# Editing a nanobody against a bacterial transcriptional regulator

The surface this nanobody covers is a largely helical patch of a bacterial transcriptional regulator, where tyrosines, glycines and an alanine lie among polar and charged side chains.

Target sequence: MANEICPVRDVIARISDKWSILSIYALGAYGKLRFSELIHKIDGISHRMLTVTLRNLEGDGYIKRTVYAEVPPRVDYELTELGRSLMQELSGIIGWAEKNGKEILAFRNKK

Starting nanobody: QVQLVESGGGLVQPGRSLRLSCAASGYTGEIRYAAWYRQAPGKQRELVASILGSGRTFYADSVKGRFTISRDNGKNTVYLQMNSLKPEDTAVYYCNVNGQDYWGQGTQVTVSS

Backbone model:
């Protein structure tokens, strides 16, 4: 059987981790941010994990990285049009999670 | 096709208030994400405020506590209430709905004594 990459499965798999979701969410909620600002907006993320996450999101076209010729160089990240359209869909899911989170946690804590 | 029309800008003195409106004509769906951006001359466009489908809001540090974003899905309209205006708030203000790459002409806000 050939190793076929289903576009739907591949797209979902590459954005379904919490760091990808939280990075898109932060950039959609706050706009253009530097790396250090993203670290502060995304509770618990490491430098290494954010680096990997941003590289993957840039590679798939959800964010763009802009380098300004300053001393020291400034690097900003922001959502592309594709990233903003994804943020629209994610905001619905995040809203659903905010609305239903207490019920889910209560169910999870049952034995 | 969706069109965004921003309005409500003007020339005001520091400390005064303005309320911006953004009407999304041709849009038939729910607004699940909206944002206000601003662009001063010679500067890059910056996000000022955003609101999610849940109603949760976010603000740039420079406007937090002074600006309030809201929406009325029944009218397909997004608002920005701007209080305690400062000269640094002078810019053309643009709205964005559901992440679409549609930008109207914007509405000019000028804060000057």
């Amino acid at each position: 059987m050939a190793n076929e990459i289903c576009p739907v499965r591949d797209v979902i798999a590459r954005i379904s981790d919490k760091w990808s979701i939280l990075s898109i969410y932060a950039l959609g909620a706050y706009g253009k941010l530097r790396f250090s600002e993203l670290i502060h907006k995304i509770d618990g993320i490491s430098h290494r994990m954010l680096t990997v996450t941003l590289r993957n999101l840039e590679g798939d076209g959800y964010i763009k990285r802009t380098v300004y010729a300053e001393v020291p160089p400034r690097v900003d990240y922001e959502l592309t049009e594709l990233g903003r359209s994804l943020m629209q869909e994610l905001s619905g899911i995040i809203g659903w999670a905010e609305k239903n989170g207490k019920e889910i946690l209560a169910f999870r804590n049952k034995k | 096709q969706v069109q965004l029309v921003e309005s409500g800008g003007g020339l005001v003195q520091p400390g005064r208030s303005l309320r911006l409106s953004c009407a999304a004509s041709g849009y038939t769906g729910e607004i699940r994400y909206a944002a206000w951006y601003r662009q001063a001359p010679g500067k890059q466009r910056e996000l000022v405020a955003s609101i999610l489908g849940s109603g949760r809001t976010f603000y740039a540090d420079s406007v937090k506590g002074r600006f309030t974003i809201s929406r009325d899905n029944g009218k397909n309209t997004v608002y920005l209430q701007m209080n305690s205006l400062k000269p640094e708030d002078t810019a053309v203000y643009y709205c964005n709905v559901n992440g679409q790459d549609y930008w109207g002409q914007g509405t000019q806000v000028t804060v000057s004594s």

Residues are numbered sequentially along each chain, not by an antibody scheme. Edited residues belong to the binder, and the residues they touch to the target. All structures and binding effects here are computed, not measured.

## Variant 1

The edits p.Tyr33Ile and p.Phe58Met remove two rings. Tyr33, in CDR1, hydrogen-bonds to the Gly28 backbone and packs against Gly28 and Met87; Phe58, in CDR2, rests on Tyr25, Ala29 and Tyr30.

Predicted affinity falls relative to the start, which is retained. No reliable pose emerges, but flat rings may suit this patch better than aliphatic chains.

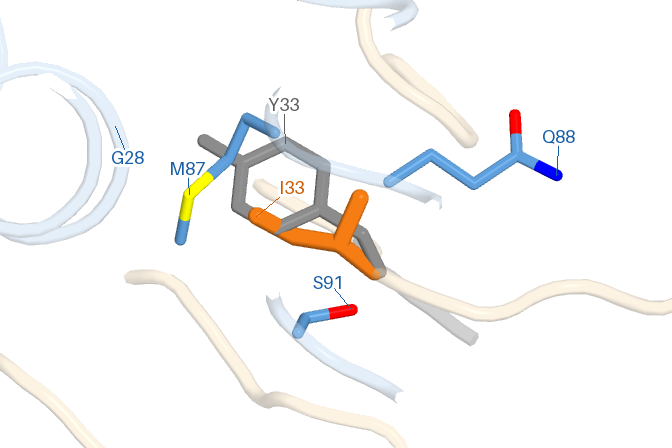
Close-up of p.Tyr33Ile laid onto the earlier pose near Gly28 and Met87, with the old side chain gray, the new one orange and target residues blue. In every panel, a dashed line is a polar contact in that particular model; the text follows the consensus of the predictions, so the two can differ.

## Variant 2

Here p.Tyr33Phe removes the hydroxyl from the residue bonded to Gly28, while p.Gly99Trp enlarges a CDR3 position that only grazes Glu81, Arg84 and Ser85.

The predicted effect is positive, and both edits are carried forward. Phe33 merely brushes Gly28 and Ala29, but Trp99 bonds to the Gly28 backbone and packs against Gly28, Arg84, Met87, Gln88 and Ser91. An indole offers both a broad face and a hydrogen-bond donor, which may outweigh the lost salt bridges from binder Arg32 and Arg56 to target Glu89 and Glu98.

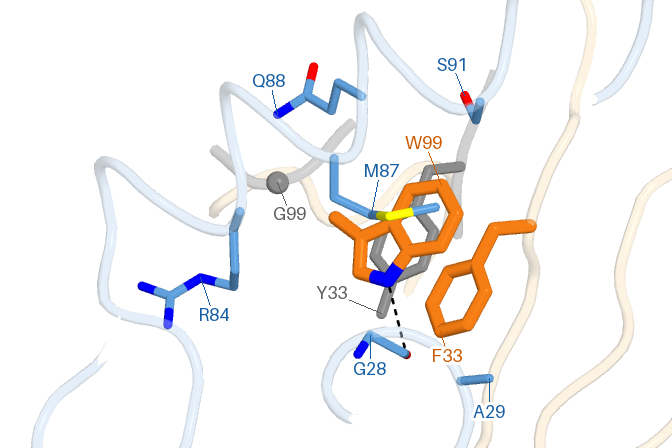
The edits p.Gly99Trp and p.Tyr33Phe, with target Gly28, Ala29, Arg84, Met87, Gln88 and Ser91.

## Variant 3

In CDR2, p.Leu52Tyr replaces a leucine lying against Tyr25, and p.Ser54Ala a serine just reaching Glu98.

This is expected to be a much weaker binder than variant 2, the best design so far. Its placement is uncertain; crowding by the ring and loss of the serine hydroxyl are both possible causes.

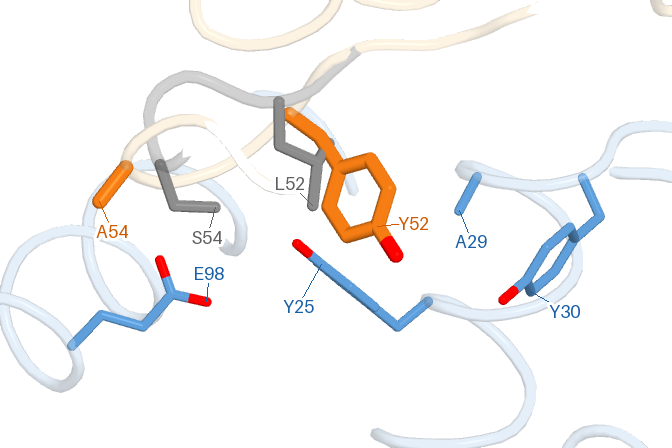
The edits p.Leu52Tyr and p.Ser54Ala near target Tyr25 and Glu98.

## Variant 4

The edit p.Leu52Ile moves the branch point of the side chain on Tyr25, and p.Trp99Gly removes the indole bonded to Gly28.

The modelled interaction gets weaker, so variant 2 stays. There is no dependable pose, though glycine cannot supply the indole's packing.

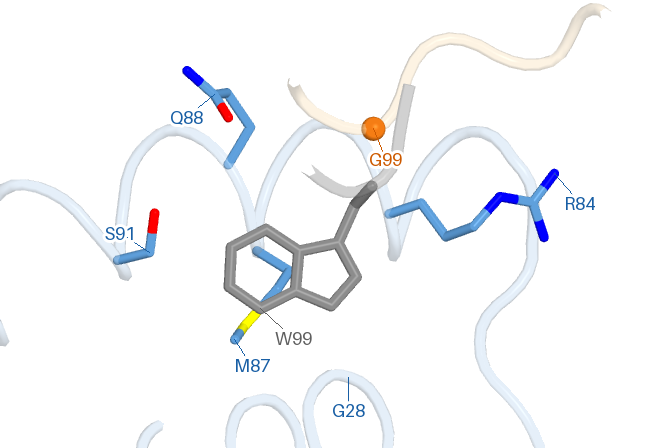
The edit p.Trp99Gly, with target Gly28, Met87 and Gln88.

## Variant 5

Ser50, in CDR2, hydrogen-bonds to the Ala29 backbone. The edit p.Ser50Met replaces it, while p.Trp99His shrinks the ring lying on Gly28 and Met87.

Predicted affinity falls sharply, and both edits are dropped. The pose is unresolved. Methionine lacks serine's hydroxyl, and histidine covers less surface than tryptophan; either could matter.

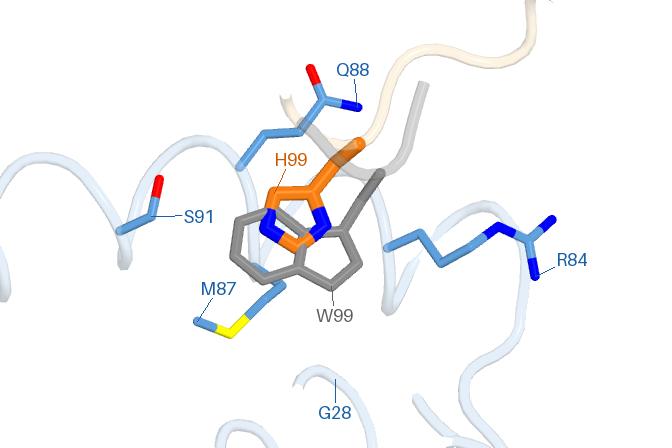
The edit p.Trp99His laid onto the earlier pose near target Gly28 and Met87.

## Variant 6

Now p.Trp99Gly, removing the indole from Gly28, accompanies p.Gln100Lys, at a position lightly touching Gln88.

The pair is expected to reduce affinity and is discarded. With no settled pose, the missing indole is a plausible cause, although lysine may also be unwelcome near target Arg84.

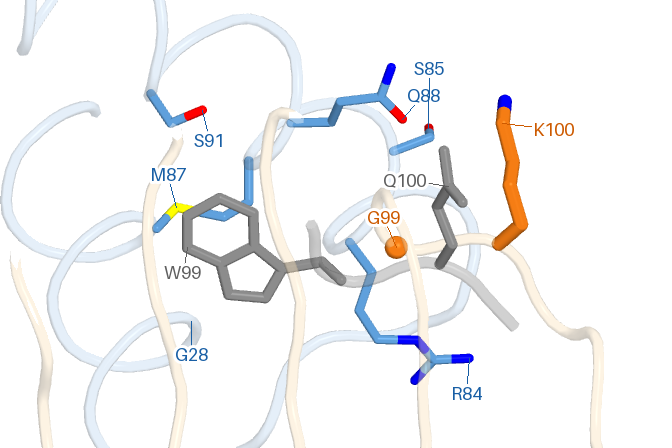
The edits p.Trp99Gly and p.Gln100Lys, with target Gly28, Arg84 and Gln88.

## Variant 7

The edit p.Leu52Gly strips away the side chain on Tyr25, and p.Asn98Trp adds bulk where CDR3 skims Gln88.

The predicted effect is strongly negative, leaving variant 2 in place. The binder cannot be positioned reliably, perhaps because one edit leaves a gap or the other crowds the interface.

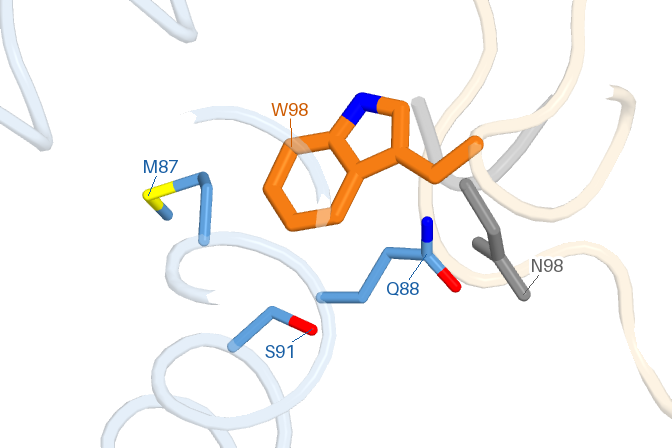
The edit p.Asn98Trp laid onto the earlier pose near target Met87, Gln88 and Ser91.

## Variant 8

Both p.Leu52Ile and p.Phe58Leu alter residues packed against Tyr25; Phe58 also covers Ala29 and Tyr30.

The modelled interaction gets much weaker, and neither edit is kept. No clear pose results. Both replacements are hydrophobic, suggesting that shape matters too.

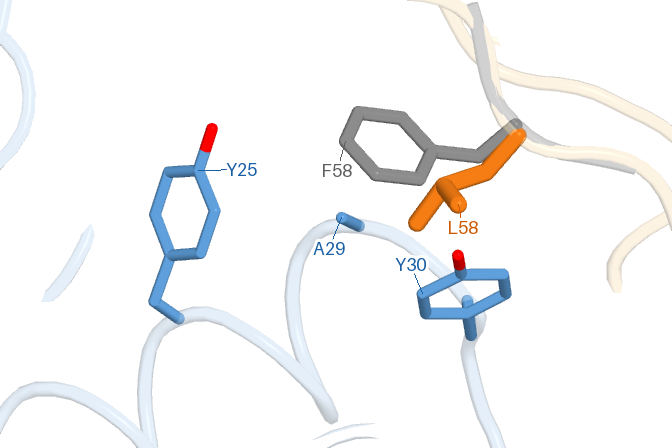
The edit p.Phe58Leu laid onto the earlier pose near target Tyr25, Ala29 and Tyr30.

## Variant 9

With p.Phe33Leu, a ring brushing Gly28 and Ala29 becomes aliphatic; with p.Trp99Phe, the indole bonded to Gly28 becomes a smaller ring.

A far weaker binder is expected, so variant 2 remains. The geometry is uncertain, but phenylalanine has no donor for the Gly28 backbone, which may contribute.

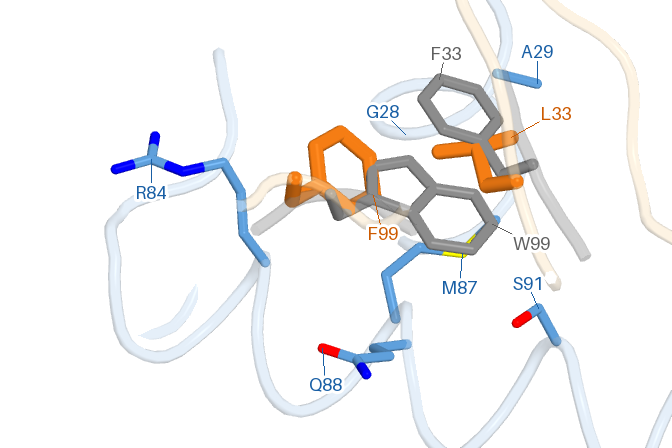
The edits p.Trp99Phe and p.Phe33Leu near target Gly28, Ala29 and Met87.

## Variant 10

The edit p.Trp99Gly takes the indole off Gly28, and p.Gln100Leu makes the light contact with Gln88 nonpolar.

Predicted affinity falls steeply, and the variant is set aside. Again no pose is trustworthy; a neighboring leucine apparently cannot substitute for tryptophan.

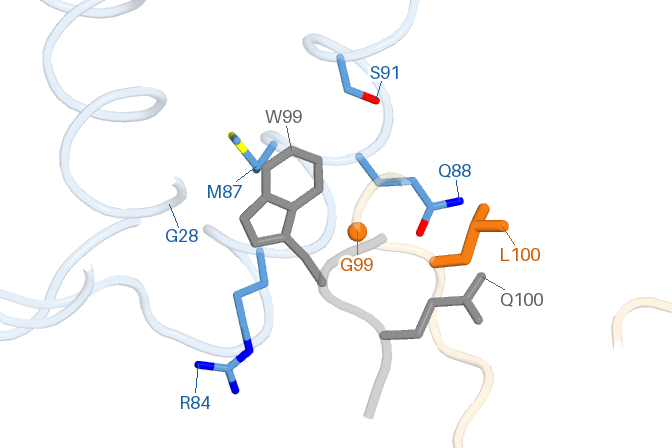
The edits p.Trp99Gly and p.Gln100Leu, with target Gly28, Met87 and Gln88.

## Variant 11

Arg32, in CDR1, hydrogen-bonds to Ser91 and the Gln88 backbone and packs against Ser91 and Gly92. The edit p.Arg32Asn shortens it, while p.Gln100Thr shortens the residue grazing Gln88.

These edits are expected to enhance affinity, and both join the best design so far. Asn32 bonds to the Ser91 backbone and lies against Ser91 and Gly95. Thr100 packs on Gln88 and makes a backbone hydrogen bond with Arg84. Binder Glu30 gains a salt bridge to target Lys99, and binder Tyr37 a hydrogen bond to Arg84, though Trp99 loses its packing there. Shorter side chains may let the loops settle against the helix.

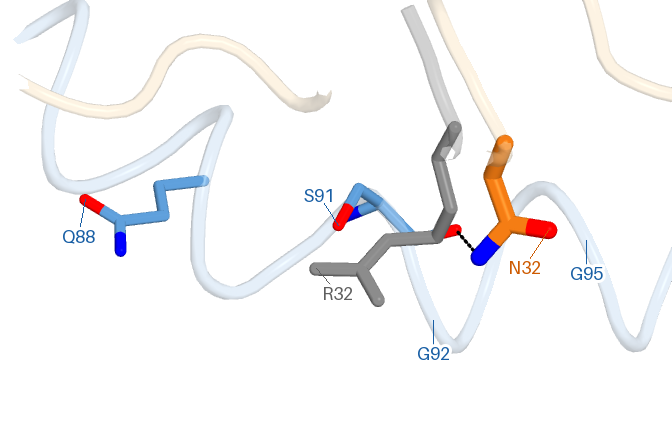
The edit p.Arg32Asn, with target Gln88, Ser91, Gly92 and Gly95.

## Variant 12

In CDR2, p.Thr57Ala changes a residue with no lasting target contact, and p.Tyr59Ile one that just reaches Tyr30.

The modelled interaction gets stronger than in variant 11, and both edits are kept. Their own contacts are unchanged and do not explain this. Binder Phe33 and Leu47 now pack against target Ala29, so the benefit may be indirect, even though binder Asp101 approaches the like-charged target Glu81.

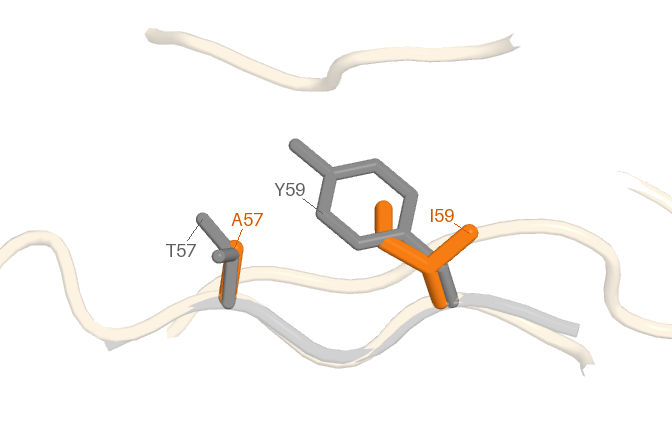
The edits p.Tyr59Ile and p.Thr57Ala, with no target residue close enough to draw.

## Variant 13

The edit p.Asn32Arg lengthens the residue on Ser91 and Gly95, and p.Leu52Phe replaces a leucine now resting on Glu98.

Predicted affinity falls far below that of variant 12, which stays. Arg32 keeps the Ser91 backbone bond but trades Gly95 for Gly92, while Phe52 lies on Tyr25 and Ala29. Binder Ser54 loses its hydrogen bonds to Glu98, and Leu47 leaves Ala29, suggesting that the added bulk shifts CDR2.

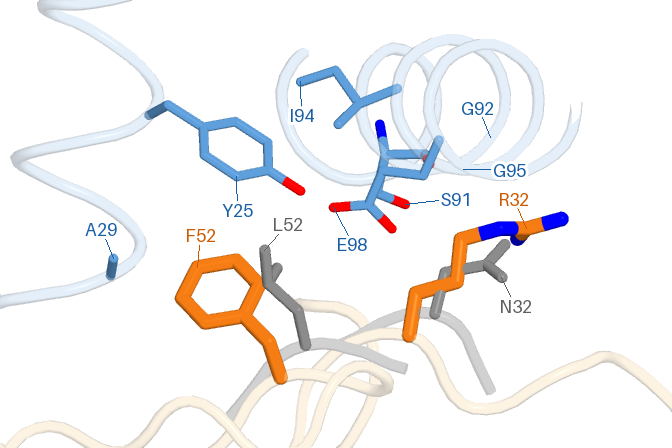
The edits p.Asn32Arg and p.Leu52Phe, with target Tyr25, Ala29, Ser91 and Glu98.

## Variant 14

Here p.Ser50Gly and p.Asn96Leu replace residues hydrogen-bonded to the Ala29 backbone and Arg84, respectively.

The predicted effect is markedly negative, and both are dropped. No convincing pose appears, but neither replacement has a polar side chain to maintain those bonds.

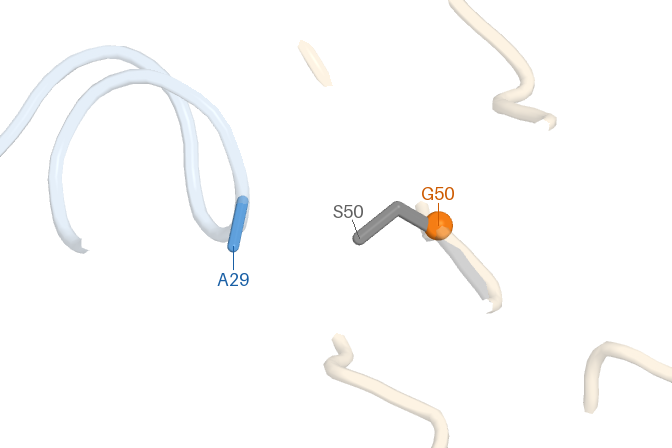
The edit p.Ser50Gly laid onto the earlier pose beside target Ala29.

## Variant 15

The edit p.Asn32His replaces the asparagine bonded to Ser91, and p.Phe58Met the ring covering Tyr25, Ala29 and Tyr30.

This is expected to be a much weaker binder, so variant 12 remains. His32 still packs but loses the hydrogen bond, Met58 misses Tyr25, and binder Leu47 leaves Ala29. Any of these losses could contribute.

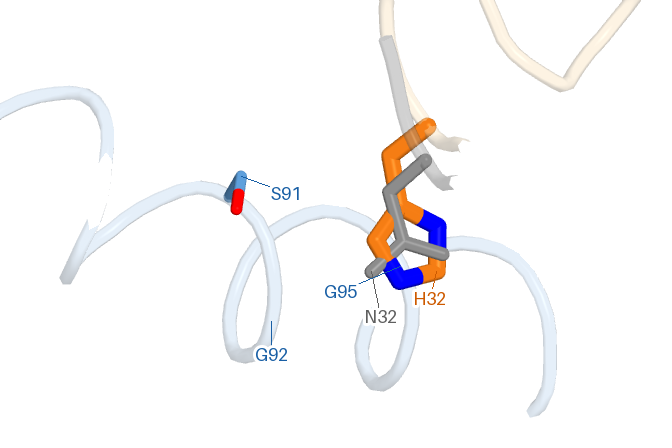
The edit p.Asn32His, with target Ser91, Gly92 and Gly95.

## Variant 16

This time p.Asn32His, at the Ser91 contact, comes with p.Gly53His, where CDR2 skims Glu98.

The pair is expected to reduce affinity greatly and is not kept. His32 retains the backbone bond here, and His53 packs against Glu98. However, binder Leu52 moves from Glu98 to Tyr25, and Leu47 leaves Ala29 and Gly31, so the rings may unseat their neighbors.

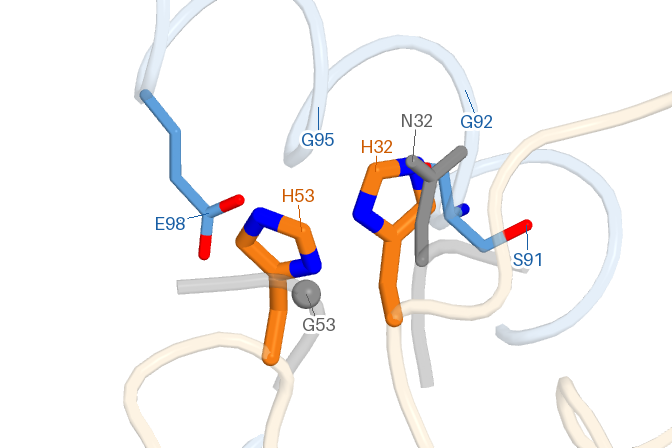
The edits p.Asn32His and p.Gly53His near target Ser91 and Glu98.

## Variant 17

The edit p.Phe33Tyr restores a hydroxyl to the ring on Ala29, while p.Leu52Ile reshapes the residue on Glu98.

The modelled interaction gets far weaker, and both edits are discarded. Tyr33 regains its Gly28 backbone bond, but Ile52 packs on Tyr25 instead of Glu98, and binder Leu47 leaves Ala29. The added bond seemingly cannot offset the altered packing.

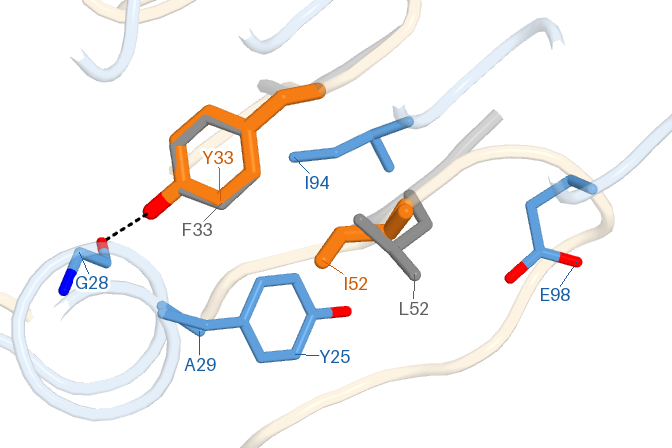
The edits p.Leu52Ile and p.Phe33Tyr, with target Tyr25, Gly28, Ala29 and Glu98.

## The resulting design

Variant 12 is the best overall, carrying p.Arg32Asn, p.Tyr33Phe, p.Thr57Ala, p.Tyr59Ile, p.Gly99Trp and p.Gln100Thr. It is expected to be a much stronger binder than the start, although its modelled interface is only moderately certain.

Final nanobody: QVQLVESGGGLVQPGRSLRLSCAASGYTGEINFAAWYRQAPGKQRELVASILGSGRAFIADSVKGRFTISRDNGKNTVYLQMNSLKPEDTAVYYCNVNWTDYWGQGTQVTVSS

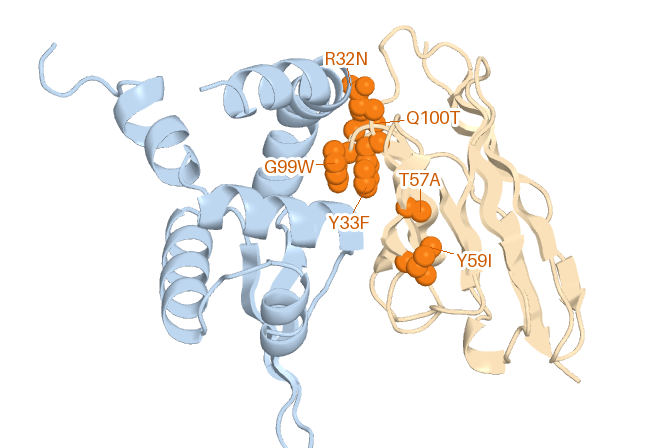
The final complex, with the target pale blue, the binder pale orange and side chains differing from the start as orange spheres.

## What this target wants

Because the edits come in pairs, individual preferences remain inferences. The predictions favor tryptophan at binder position 99, bonding to the target's Gly28 backbone and spanning Arg84, Met87, Gln88, Ser91 and Ile94. They also favor the binder's hydrophobic Phe33, Leu47 and Phe58 around target Ala29, with Leu52 against Glu98.

Compact polar binder residues complete the interface: Asn32 at Ser91, Ser50 at Ala29, Ser54 at Glu98, and Asn96 and Thr100 at Arg84. Binder Glu30 and Asp61 pair with target Lys99 and Lys41.

The predictions argue against shrinking position 99, replacing Leu52, removing the rings at 33 and 58, enlarging Asn32, or giving up the hydroxyl of Ser50.